The target was a STAS-like domain-containing protein from Weeksellaceae. Its site was a largely helical surface with adjoining loops, where exposed hydrophobic side chains lay among charged ones.

Target sequence: MKINILDIINSNLATNIEDGINVFNAIKEINPDSLILSFEGIKRISTAFLNESIGQYALIYNNVNTNNFVFPEDKPMFKFKVEDIIENALLGDQYDELVDNMIVSL

Starting minibinder, 73 residues: GYRLNPDVKRFKSEEAARAAIERLAAQPGIEVLEVEVYDDSEVEPGYALVIDVAIKDPKGRPRALELKVRKAN

The predicted pose of the binder on its target:
Amino acid sequence: MKINILDIINSNLATNIEDGINVFNAIKEINPDSLILSFEGIKRISTAFLNESIGQYALIYNNVNTNNFVFPEDKPMFKFKVEDIIENALLGDQYDELVDNMIVSL
Amino acid sequence: GYRLNPDVKRFKSEEAARAAIERLAAQPGIEVLEVEVYDDSEVEPGYALVIDVAIKDPKGRPRALELKVRKAN
């Protein structure tokens, strides 16, 4: 059950909400244990895209992780962004308290 | 801030955004792991650059910030 984001959005820029919704709709019925989500061919991802795709997916399933995800070797930031989105979705309001304590100084 | 809270900060210039990263890096318990810069002038209206910053927070948790830099006008 490998899902290639590039094939879903027909673009190497994963930066808008509509593309995020399309990815979510493609993966929402796949159990996290069976999903291989691939970012190969993607040059840019945004928080807006990730919230609507992987963030929404993590709200449905409480065992989402990146162990089966495929990231381009030259894009180490992608895994960081995806892991942050997943953690944010799983912690909910508790995540906000942690972020407020750390980020408010910016 | 919510389960889908974007860690997005908006800046008037690249210099301002980089100064904020320096202040963040100087805070106790913060480790900056990665900084990537993208030219998004044709991707998101009103912004010229996006800077992705990966950090480790004081509890060792990975966090990702997305800093948006306004066009120079």

All structures and outcomes described here were predicted by a model, and none was measured.

At the start, the binder's strands covered target M77, F80 and K81, with binder D52 and E66 forming salt bridges to that lysine. The binder's N-terminal loop ran past target N51, D84 and Y95. Each variant was built from, and compared with, the best design so far, called the incumbent.

A64F, in strand 4, was predicted to be damaging. The alanine had rested against target F80 and K81, and with phenylalanine the binder could not be placed reliably. The ring probably needed more room than this spot offered.

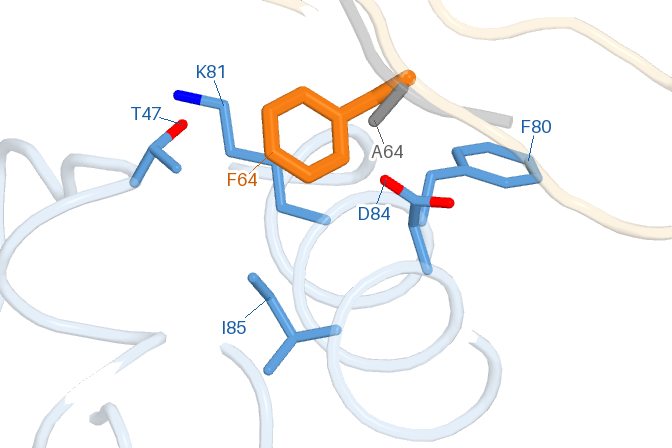
A64F beside target F80, K81 and D84, with the old side chain gray, the new one orange and target residues blue. Dashes in these pictures mark polar contacts in a single prediction; the text counts only contacts that most of the models share.

R61E, also in strand 4, was tolerated in the prediction, without displacing the incumbent. A salt bridge to target E87 became a pairing of like charges, while binder Y2 gained contacts with target N51 and A89. Either the bridge mattered little or those gains offset its loss.

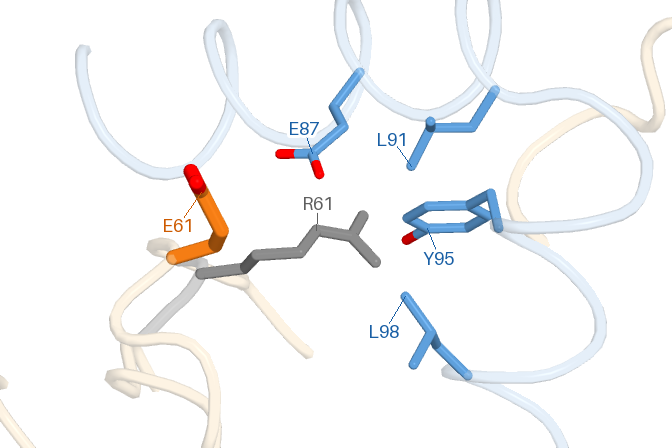
R61E near target E87, Y95 and L98.

The variant combining D7F and R63W came out behind. Both original residues had hydrogen-bonded to target Y95, and binder R63 had also paired with target D84. No dependable structure emerged, so the cost of trading these polar groups for aromatic rings could not be traced to either change.

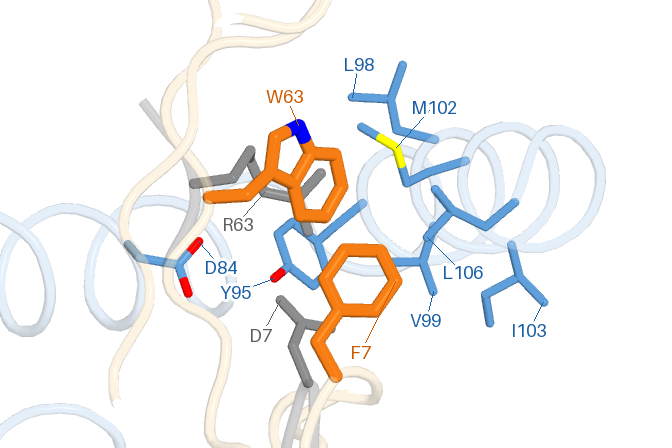
D7F and R63W among target D84, Y95, V99 and I103.

G1R with L4T, both in the N-terminal loop, left the prediction level and was not kept. The leucine had lain against target N51 and G55, whereas threonine made no lasting contact and the arginine only grazed target L59. Binder Y2 settled against target N51, perhaps compensating.

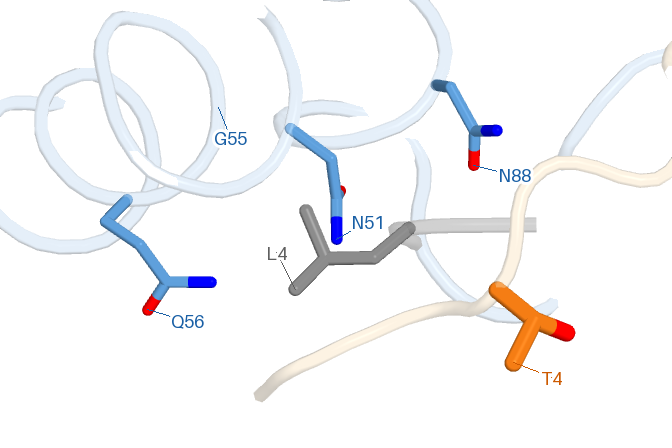
L4T beside target N51 and G55.

Together, V53D and R61M were predicted to be severely damaging. Binder V53 had only brushed target M77, binder R61 had paired with target E87, and the new binding arrangement was uncertain. Since position 61 had accepted a charge reversal, suspicion fell on the aspartate, a poor strand former that may have unsettled strand 3.

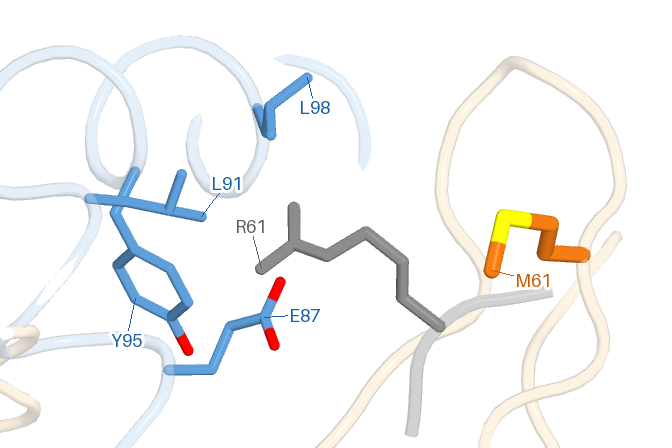
R61M near target E87 and Y95, with the variant laid onto the earlier design's pose.

D7N came out ahead in the prediction and became the incumbent. The loop aspartate had sat close to the negative charge of target D84, and asparagine hydrogen-bonded to that residue instead. A neutral amide of similar size apparently turned repulsion into attraction.

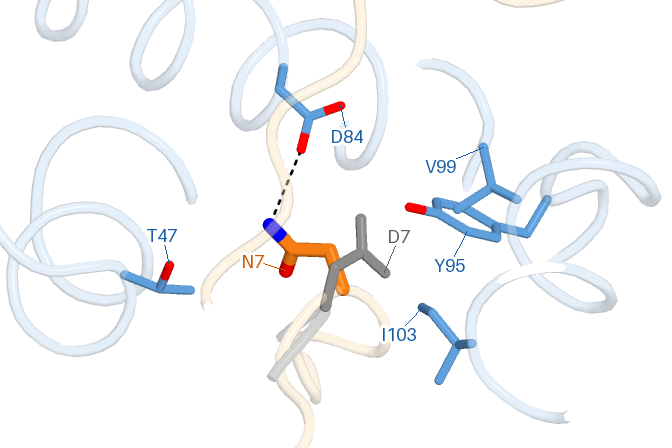
D7N beside target D84 and Y95.

Q27E plus A64I fell behind this new incumbent. Isoleucine reached target F80 as well as K81 and D84, but binder contacts with target T15, T47 and L106 were lost elsewhere, and loop position 27 gave up its faint touch on target M102. The branched side chain may have shifted the sheet.

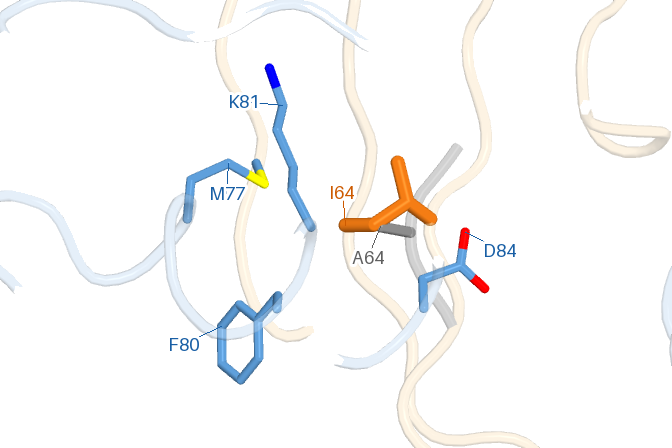
A64I among target M77, F80, K81 and D84.

Pairing N7L with A64V was also predicted to be damaging. Leucine could not keep the asparagine's hydrogen bond to target D84. Valine added contacts with target M77 and F80, yet the binder's N-terminal segment lost packing against target T47 and L106. Either change could have been responsible.

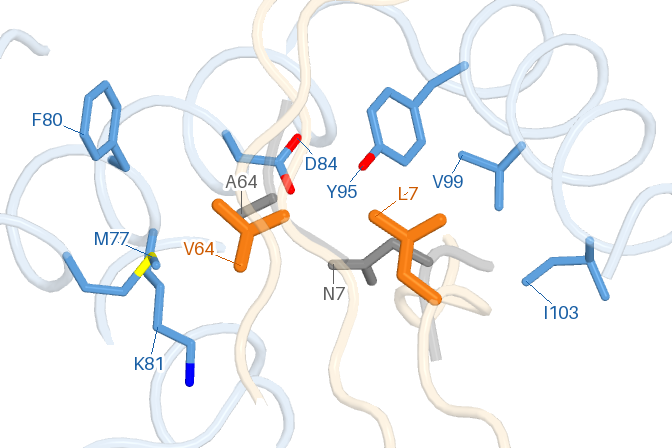
N7L and A64V with target F80, K81, D84 and Y95.

A64N with E66Q finished far behind. Binder E66, in strand 4, had hydrogen-bonded to target T47 and paired with target K81, which binder A64 also touched. The variant had no trustworthy placement, but removing a charge while crowding the same lysine was a plausible cause.

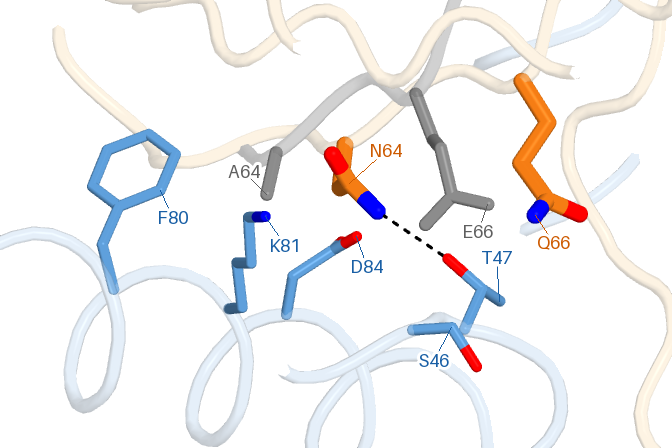
A64N and E66Q near target T47, K81 and D84.

For R3S with A64E, the predicted damage was again large. The loop arginine had hydrogen-bonded to the backbone of target N88, and the alanine had lain against target K81 and D84. No clear complex was obtained, although a glutamate so near target D84 would be expected to bring both bulk and repulsion.

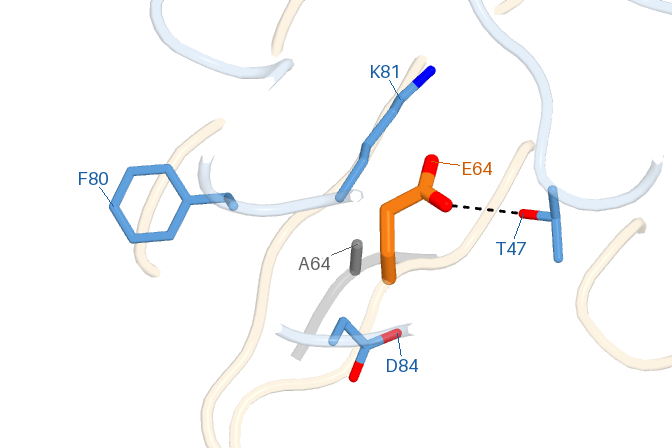
A64E beside target F80, K81 and D84.

The variant carrying V53A and A64N trailed by a wide margin. Position 53 still skimmed target M77, and the asparagine touched target K81 and made a backbone hydrogen bond to target D84, while binder D52 lost its packing on target M77. These modest shifts did not explain so large a drop.

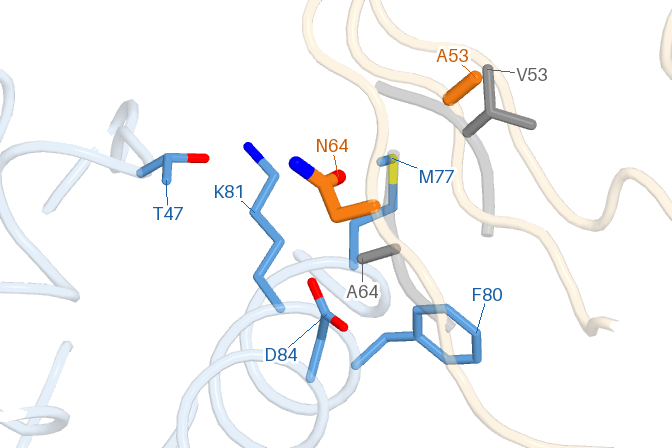
V53A and A64N with target M77, K81 and D84.

N7F combined with A64I was predicted to be strongly damaging. It removed the amide that bonded to target D84 and enlarged the side chain against target K81. With no reliable structure, the two effects could not be separated.

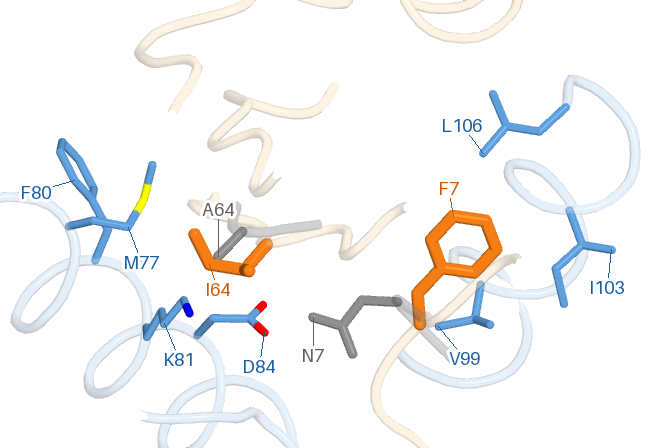
N7F and A64I among target F80, K81, D84 and I103.

E42A and P62I together were predicted to be advantageous, and both were carried forward. Loop position 42 had no stable target contact before or after. In strand 4, isoleucine lay on target F80 as proline had, and may have suited both the ring and the strand better, though neither change was tested alone.

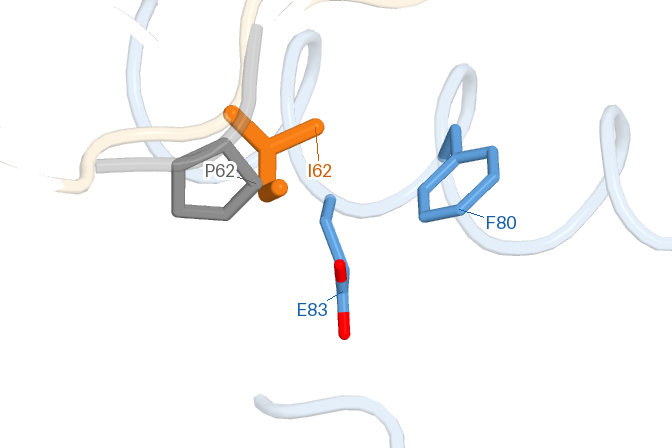
P62I beside target F80 and E83.

R23K with D40E came out far ahead in the prediction and took over as incumbent. In helix 1, the arginine's hydrogen bond to the backbone of target L106 gave way to a light touch on target S105. Loop position 40 lost its salt bridge to target R44, but binder E44 and E66 each gained one, and the backbone of binder A42 hydrogen-bonded to the same arginine. The benefit seemed to come from this rearrangement.

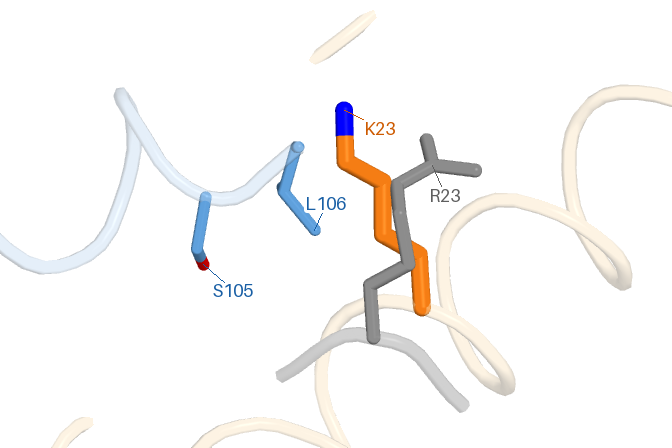
R23K near target S105 and L106.

Adding E36V and S41D was advantageous in the prediction, and both stayed. In strand 2, valine exchanged a salt bridge with target K75 for hydrophobic contact with target M77. The loop aspartate paired with target K43, which serine had scarcely reached. Each change matched its partner's chemistry, so either could have contributed.

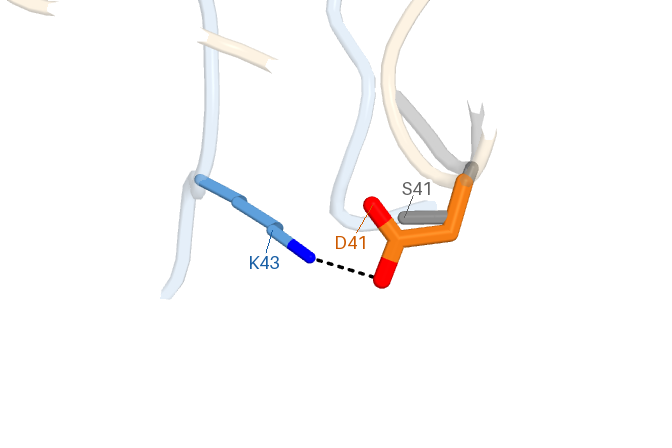
S41D beside target K43.

K9E with E34Q made no appreciable difference, and the incumbent stood. In strand 1, position 9 loosened its contact with target I103. In strand 2, glutamine preserved the packing on target P76 and M77 and the hydrogen bond to the latter's backbone, suggesting that these needed no charge.

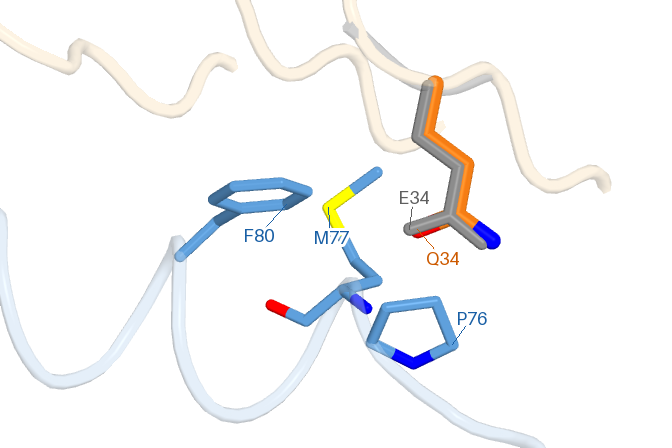
E34Q with target P76, M77 and F80.

The reversion K23R was predicted to be tolerated but was not adopted. The lysine's hydrogen bond to the backbone of target S105 disappeared, and arginine found no steady partner. This indifference pointed to D40E as the likelier source of the earlier large gain.

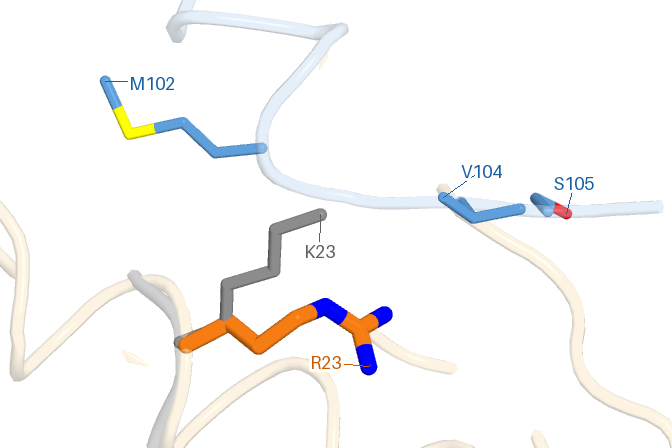
K23R near target M102, V104 and S105.

R3I with Q27M came out about even, leaving the incumbent in place. Position 3 lost its salt bridge to target D93 and its backbone hydrogen bond to target N88, while methionine packed against target M102 more fully than glutamine had. Losses and gains may have cancelled.

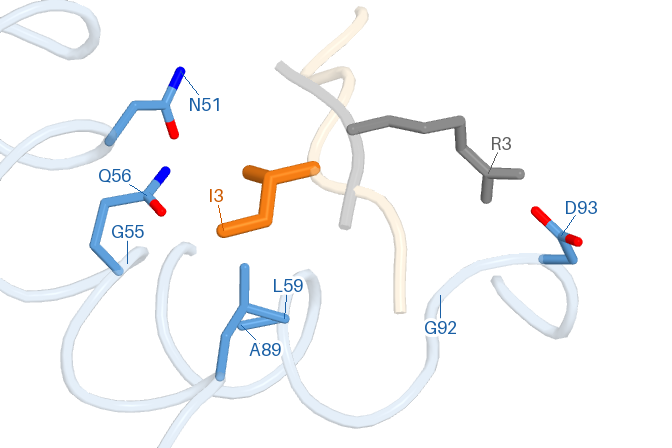
R3I near target N51, A89 and D93.

The best design carried D7N, R23K, E36V, D40E, S41D, E42A and P62I. It came out far ahead of the start in the prediction, with a confidently modelled interface.

Final sequence: GYRLNPNVKRFKSEEAARAAIEKLAAQPGIEVLEVVVYDEDAVEPGYALVIDVAIKDPKGRIRALELKVRKAN

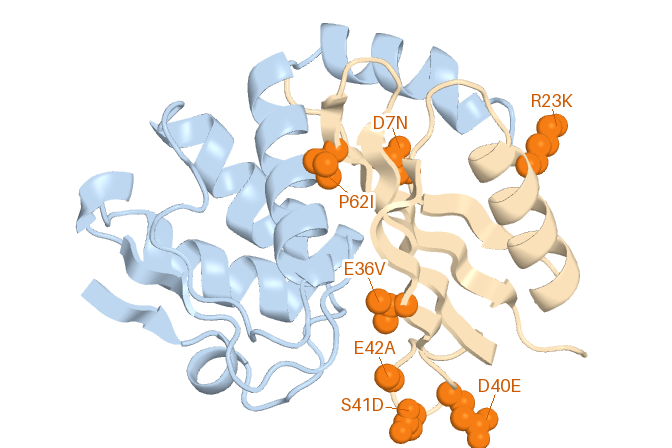
The final complex, with the target pale blue, the binder pale orange and side chains that differ from the start as orange spheres.

Overall, the predictions favored a sheet that covered target M77 and F80 with nonpolar side chains, here binder L33, V36, A54 and I62, and kept alanine at position 64. Around that patch they favored acids facing the target's basic residues: binder D52 and E66 for target K81, binder E44 and E66 for target R44, and binder D41 for target K43. Glutamate at binder position 40 probably helped indirectly. Target D84 was best met by a neutral hydrogen-bond donor, asparagine, at binder position 7, with binder R63 bridging to target D84 and E87.

Binder positions 23 and 61 appeared more forgiving. The predictions argued against enlarging position 64, placing an acid or a bulky hydrophobic residue at position 7, and giving up binder V53 or E66, although much of that evidence came from paired changes.